The target is a YmaF family protein from Pseudalkalibacillus.

Target sequence: MRKRPDVDWSKRPSHAHYFRTRAKEIDGHIHVLEGYSFPNNGSNTDDHTHRIEGLTTIDKDHQHVFNLRTGPPIPIPTGGHYHIFYGETREKDEHRHYFYCRTGNGLGYFPEGF

Starting binder: MKELEKKALEVIKKNGLKVSKDSYQAPISDNGEYYLIIIRSFDIRKGYVLLANKKTGKIYQQISQNKAILLQ

Here is the predicted structure of the unmutated complex.
């Protein structure tokens, strides 16, 4: 029985990551950050990052633009890697939104035959 | 690459997947066996990861690490 080849991350293939997280507010407003990162070439152990960009969901008649980069890759023992990104948004001096996200594993490399 | 971008949108629509006016593609990248095409949108339900096989020309939507769906 033929096995699917594993991704050879040492070749620094182009890939992207899914992300979804909630930005919490002190007063209970919640916004969701969800999407796919921009692609980049990278391995499990280099210093590459991904651009994260989009709009949060709407809550209480507003939403936020987010545009930032992840931290470096963090290897997953069973293969691949994830990234962490975090930040803060502000509406007014009275409100802050904090978010922290661990991305999914890399996407964009898949053996033929599926 | 312009032709592949157009084909990706055609295949997306042909398979009943939604796009919107604000949909756009990240620059196509090359991972050896596949071109990687990421359709982005401010509507998260209209974002997709596509793999275009260089040898066969077939386009797949990647759903997860181990699952992809052939788009016709």
């Amino acid at each position: 029985m033929r096995k699917r080849p594993d991704v050879d991350w040492s070749k620094r293939p182009s890939h992207a990551h899914y992300f979804r997280t909630r930005a919490k507010e002190i007063d209970g407003h919640i916004h969701v950050l969800e999407g796919y990162s921009f692609p980049n070439n990278g391995s499990n152990t280099d210093d590459h990052t991904h651009r994260i960009e989009g709009l949060t969901t709407i809550d209480k008649d507003h939403q936020h633009v987010f545009n930032l980069r992840t931290g470096p890759p963090i290897p997953i023992p069973t293969g691949g890697h994830y990234h962490i990104f975090y930040g803060e948004t502000r509406e007014k001096d009275e409100h802050r939104h904090y978010f922290y996200c661990r991305t999914g594993n890399g996407l964009g490399y898949f053996p033929e035959g599926f | 690459m312009k032709e592949l971008e157009k084909k990706a949108l055609e295949v997306i629509k042909k398979n009943g997947l939604k796009v919107s006016k604000d949909s756009y593609q990240a620059p196509i990248s090359d991972n050896g066996e596949y071109y990687l095409i990421i359709i982005r949108s401010f509507d998260i339900r209209k974002g997709y990861v596509l793999l275009a096989n260089k040898k066969t020309g077939k386009i797949y939507q990647q759903i997860s690490q181990n699952k992809a769906i052939l788009l016709q």

Every structure and outcome here comes from computational prediction of the binding interface, and none from measurement.

## Round 1: A26P/G47E

Q: What does A26P/G47E do to the starting binder, our first parent?

A: Predicted affinity decreases. In strand 1, Pro26 meets target Phe38 as alanine did. In strand 3, Glu47 adds contact with target Gly35 and a hydrogen bond to the Tyr36 backbone, but binder Ile44 leaves target Glu34. The contacts do not clearly explain the decline.

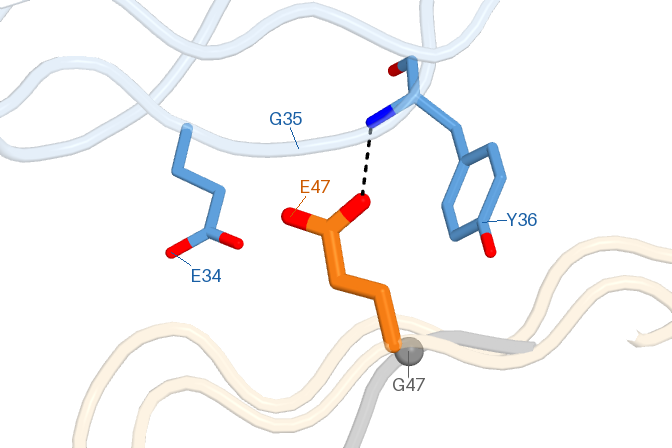
G47E near target Glu34, Gly35 and Tyr36, with the old residue gray, the new one orange and the target's residues blue. The close-ups each come from a single predicted structure, whose polar contacts are dashed; a bond that most other predictions lack is treated as absent in the text.

## Round 2: I38Y/V49Q

Q: How does I38Y/V49Q, in strands 2 and 3, fare?

A: By the model, it is far less likely to bind, and no reliable complex emerges. The parent's Ile38 rests against target Pro39, and its Val49 against target Tyr36 and Leu107. These greasy spots may resist larger, more polar side chains.

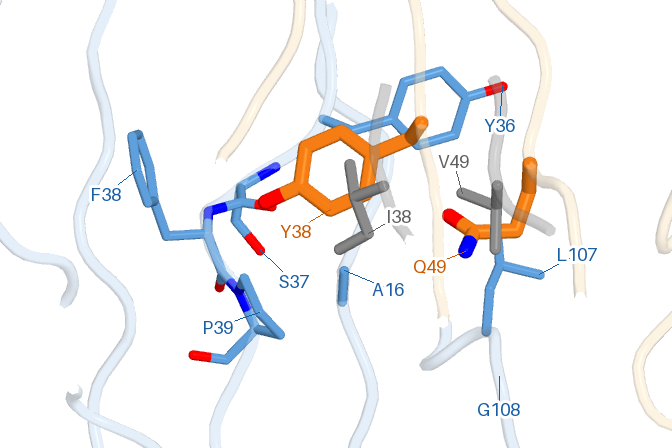
I38Y/V49Q with target Tyr36, Pro39 and Leu107.

## Round 3: L51W/N66S

Q: What about L51W/N66S?

A: Predicted affinity falls sharply, and the binder's placement is uncertain. Its Leu51, in strand 3, lay against target Gly108 and Phe110, while loop residue Asn66 only grazed the target. That makes the leucine's replacement the likelier cause.

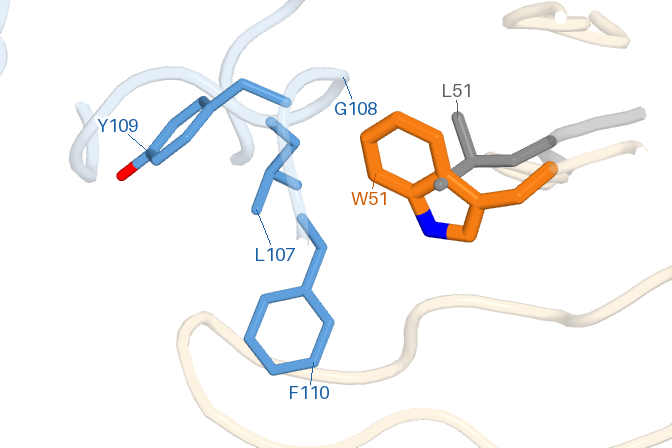
L51W beside target Gly108 and Phe110.

## Round 4: Q65H/K67R

Q: Both mutations in Q65H/K67R keep polar side chains, so what follows?

A: The model finds binding less likely. The binder's loop residue Gln65 hydrogen-bonded to target Asn105; histidine keeps the contact without the bond. In strand 5, Arg67 reaches target Met1, where lysine skimmed Phe110. The missing bond may outweigh such gains.

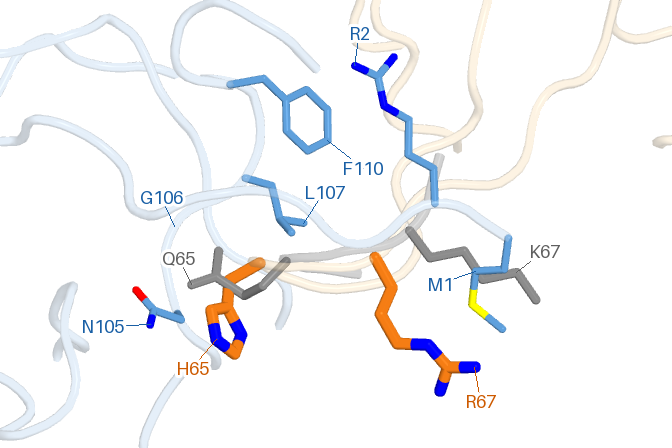
Q65H/K67R with target Met1, Asn105 and Phe110.

## Round 5: P27E/N66D

Q: What happens when P27E/N66D adds two acids?

A: Predicted affinity increases, and this becomes the parent. In strand 1, Glu27 lies along target Phe38 and Pro39, whereas proline only brushed Pro39. Loop residue Asp66 sits loosely near target Lys3 and Arg4, whose charges may suit it. Binder Arg40 loses two hydrogen bonds, evidently a tolerable cost.

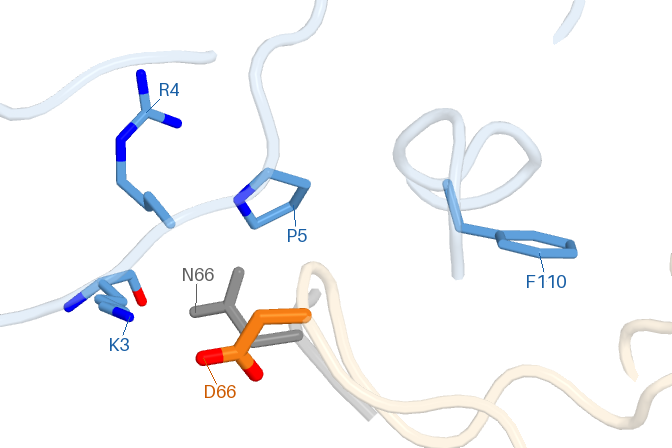
N66D near target Lys3 and Arg4.

## Round 6: R40A/Q62V

Q: Where do the shorter side chains of R40A/Q62V lead?

A: To a large drop in predicted affinity, with no dependable docking. The parent's Arg40, in strand 2, touches target Phe38. Its Gln62, in strand 4, meets target Leu107 and hydrogen-bonds to the Gly108 backbone. Both replacements sacrifice reach and side-chain hydrogen bonding, and either could matter.

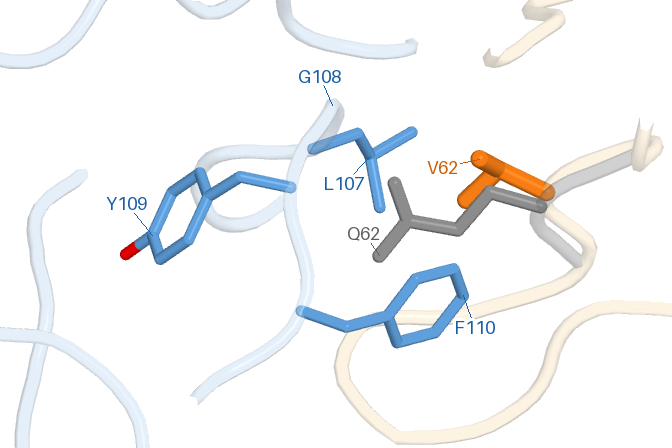
Q62V beside target Leu107 and Gly108.

## Round 7: L36F/L51F

Q: How do the aromatic rings of L36F/L51F compare with leucines?

A: This binder is much less likely to bind, by the model. In strand 2, its Phe36 gains target Ala16, Pro39 and Leu107 but loses Ser14. Its Phe51 trades target Gly108 for Phe114. Rigid rings may fit poorly here despite touching more residues.

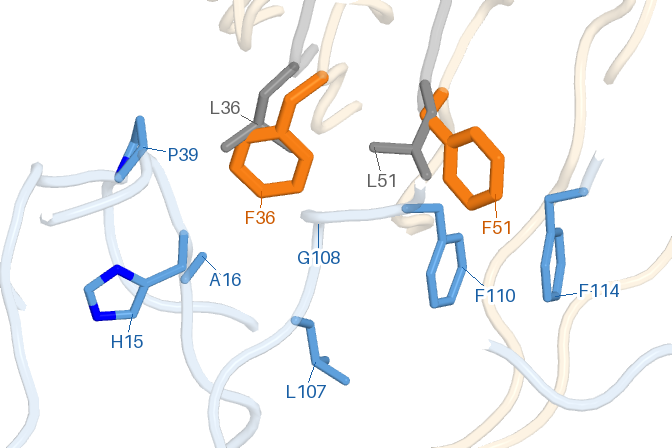
L36F/L51F with target His15, Pro39, Gly108, Phe110 and Phe114.

## Round 8: I38E/Q65D

Q: What is the effect of I38E/Q65D?

A: Predicted affinity plunges, and the model cannot settle on a complex. Binder Ile38 lay against target Ala16 and Pro39, probably a poor home for a charge. Binder Gln65 donated a hydrogen bond to the target's Gly106 backbone, which aspartate's side chain cannot do.

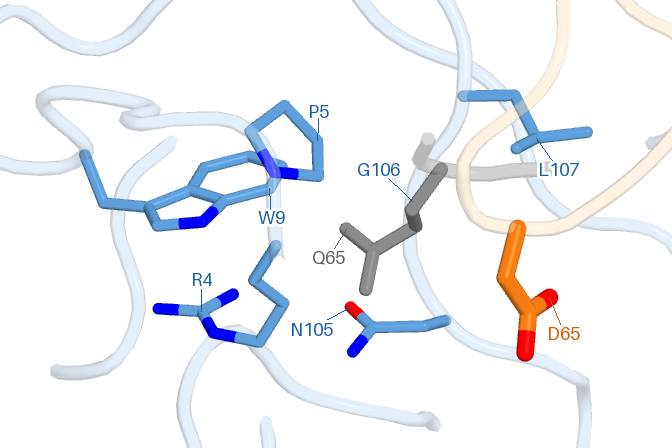
Q65D laid onto the parent's pose, near target Asn105 and Gly106.

## Round 9: E27K/A68L

Q: E27K/A68L reverses a charge and enlarges a strand 5 residue, with what result?

A: Binding becomes more likely in the model, so both mutations carry forward. Binder Lys27 keeps glutamate's contacts with target Phe38 and Pro39, suggesting that length matters more than charge. Binder Leu68 spans target Phe110 and Phe114, where alanine reached only Phe114, plausibly burying more hydrophobic surface.

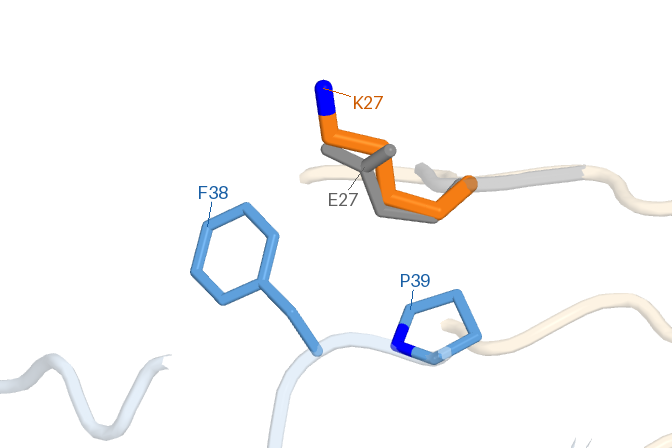
E27K beside target Phe38 and Pro39.

## Round 10: L51F/Q65E

Q: What does L51F/Q65E do to this parent?

A: It lowers predicted affinity steeply. Binder Phe51 adds target Phe110 to its contacts, but Glu65, lacking glutamine's amide donor, loses the bond to the target's Gly106 backbone. Binder Asn53 also loses its bond to the target's Phe114 backbone. A new salt bridge from binder Arg45 to target Glu34 does not compensate.

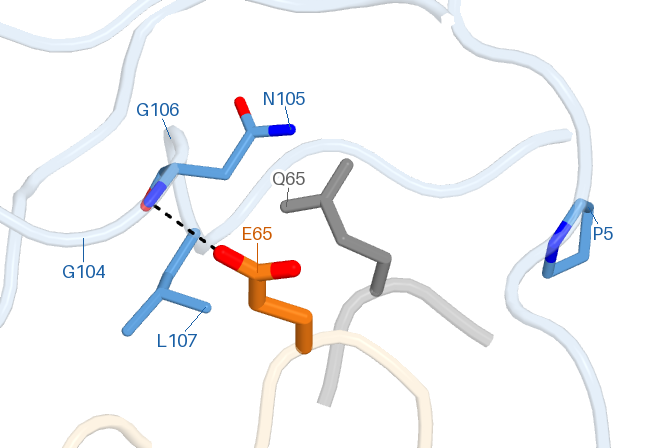
Q65E near target Asn105 and Gly106.

## Round 11: Q25Y/N31T

Q: And Q25Y/N31T, in strand 1 and the following loop?

A: Modelled binding is far less likely, with no trustworthy arrangement found. The parent's Gln25 touches target Phe38, and its Asn31 bridges the backbones of target Ser14 and Gly108 with hydrogen bonds. Threonine may be unable to span that gap, though tyrosine's bulk could also interfere.

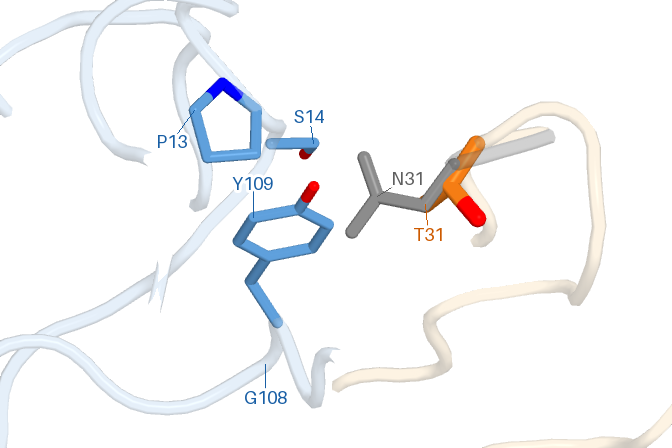
N31T laid onto the parent's pose, near target Ser14 and Gly108.

## Round 12: N31E/L36F

Q: How does the pairing N31E/L36F turn out?

A: Predicted affinity decreases greatly. Binder Glu31 hydrogen-bonds to target Ser14 but abandons asparagine's two backbone bonds. Binder Phe36 again leaves target Ser14, reaching Ala16 and Pro39, and binder Tyr34 loses its bond to the target's Phe110 backbone. This polar network appears sensitive to one or both changes.

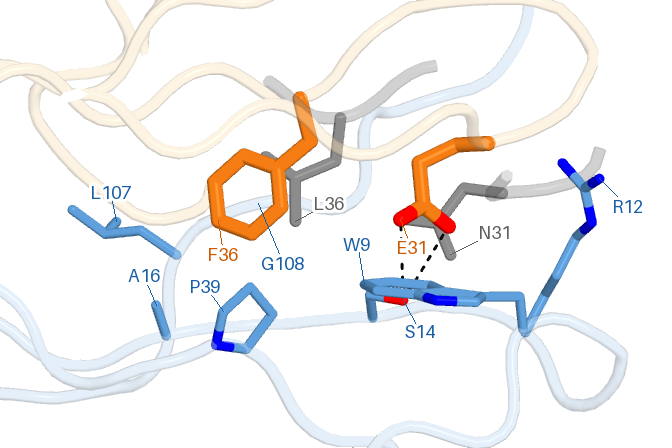
N31E/L36F with target Ser14, Ala16, Pro39 and Gly108.

## Round 13: F42M/L51S

Q: What comes of F42M/L51S?

A: A design far less likely to bind, by the model, and one it cannot place with confidence. The binder's loop residue Phe42 covered target Glu53, Gly54 and Leu55, while its Leu51 met target Gly108 and Phe114. Flexible methionine and small, polar serine probably cover these patches less well.

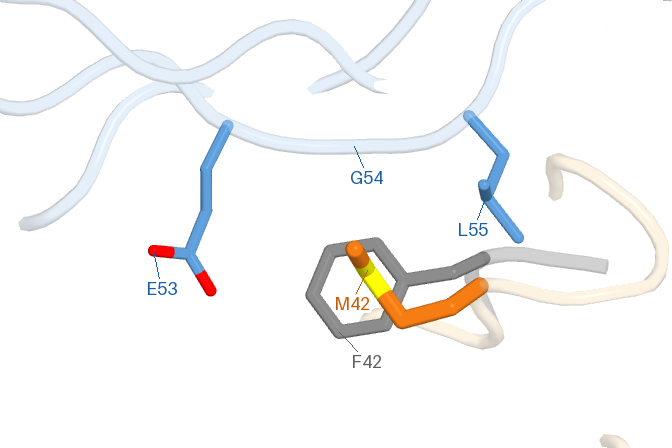
F42M near target Glu53, Gly54 and Leu55.

## Round 14: R40Q/N53E

Q: Which way does R40Q/N53E, in strands 2 and 3, move the prediction?

A: Predicted affinity rises, giving a new parent. Binder Gln40 keeps arginine's hydrogen bond to the target's Tyr36 backbone and contacts Gly35 instead of Tyr36 and Phe38; binder Lys27 now bonds to that backbone too. Binder Glu53 exchanges asparagine's backbone bond with target Phe114 for contact with Phe110. A better fit around target Tyr36 may help, but neither mutation is tested alone.

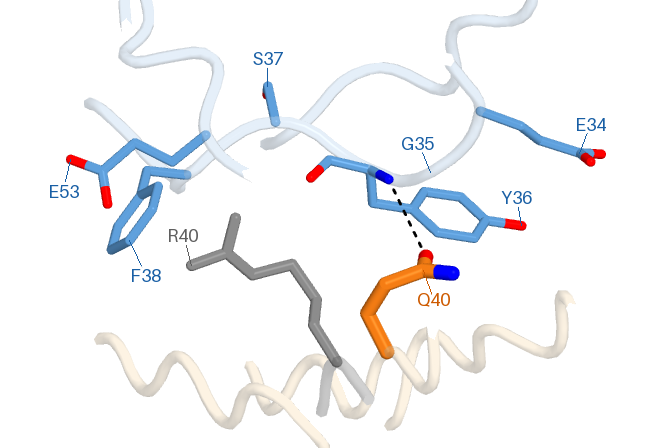
R40Q beside target Gly35, Tyr36 and Phe38.

## Round 15: Q62I/S64T

Q: What if Q62I/S64T puts two branched residues into strand 4?

A: Binding is predicted to be less likely. Binder Ile62 touches target Leu107, Gly108 and Phe110 but forfeits glutamine's bonds to the Gly108 and Tyr109 backbones. Binder Thr64, like serine, hardly reaches target Leu107. Together with round 6, this suggests position 62 needs hydrogen bonding.

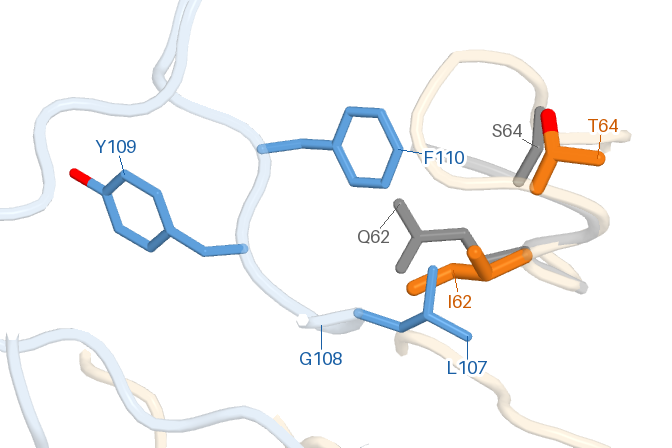
Q62I/S64T near target Leu107, Gly108, Tyr109 and Phe110.

## Round 16: L51R/L68E

Q: How does L51R/L68E, swapping leucines for charges, perform?

A: Predicted affinity drops heavily. Binder Arg51 loses target Gly108 and Glu68 loses target Pro111 and Phe114, leaving both with only Phe110. Charges probably suit this hydrophobic patch poorly.

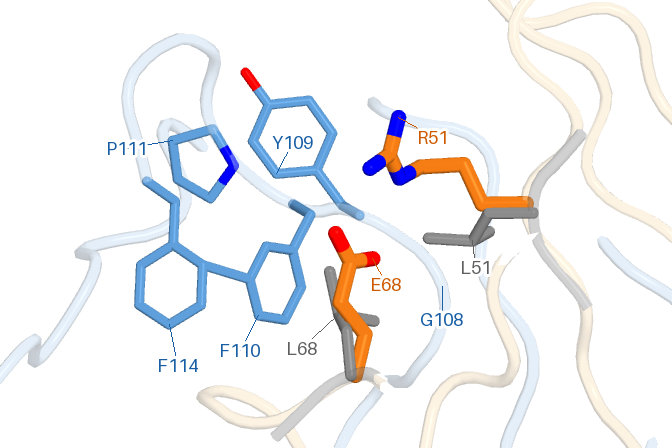
L51R/L68E with target Gly108, Phe110, Pro111 and Phe114.

## What the predictions favor

The best design comes from round 14 and carries P27K/R40Q/N53E/N66D/A68L. Its interface is confidently modelled, and its predicted affinity is far above the starting binder's.

Final binder: MKELEKKALEVIKKNGLKVSKDSYQAKISDNGEYYLIIIQSFDIRKGYVLLAEKKTGKIYQQISQDKLILLQ

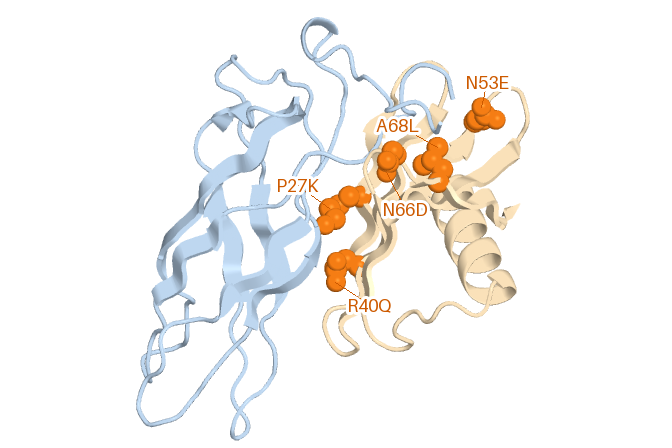
The final complex, target pale blue and binder pale orange, with side chains that differ from the start as orange spheres.

Since every round pairs mutations, preferences at single positions are inferences. The predictions favor aliphatic binder residues on the target's nonpolar patches: Leu51 and Leu68 around Phe110, Leu36 by His15 and Gly108, and Ile38 and Val49 by Tyr36. They also favor retaining binder Phe42 over target Gly54 and Leu55, and a long side chain at binder position 27 along target Phe38 and Pro39.

Between these patches, the model prefers binder amides that hydrogen-bond: Asn31 to target Ser14, Gln40 to the Tyr36 backbone, Gln62 to the Gly108 and Tyr109 backbones, and Gln65 to Asn105. It disfavors designs that remove those amides, put rings at binder positions 36 or 51, or place polar or charged groups at 38, 49, 51 or 68.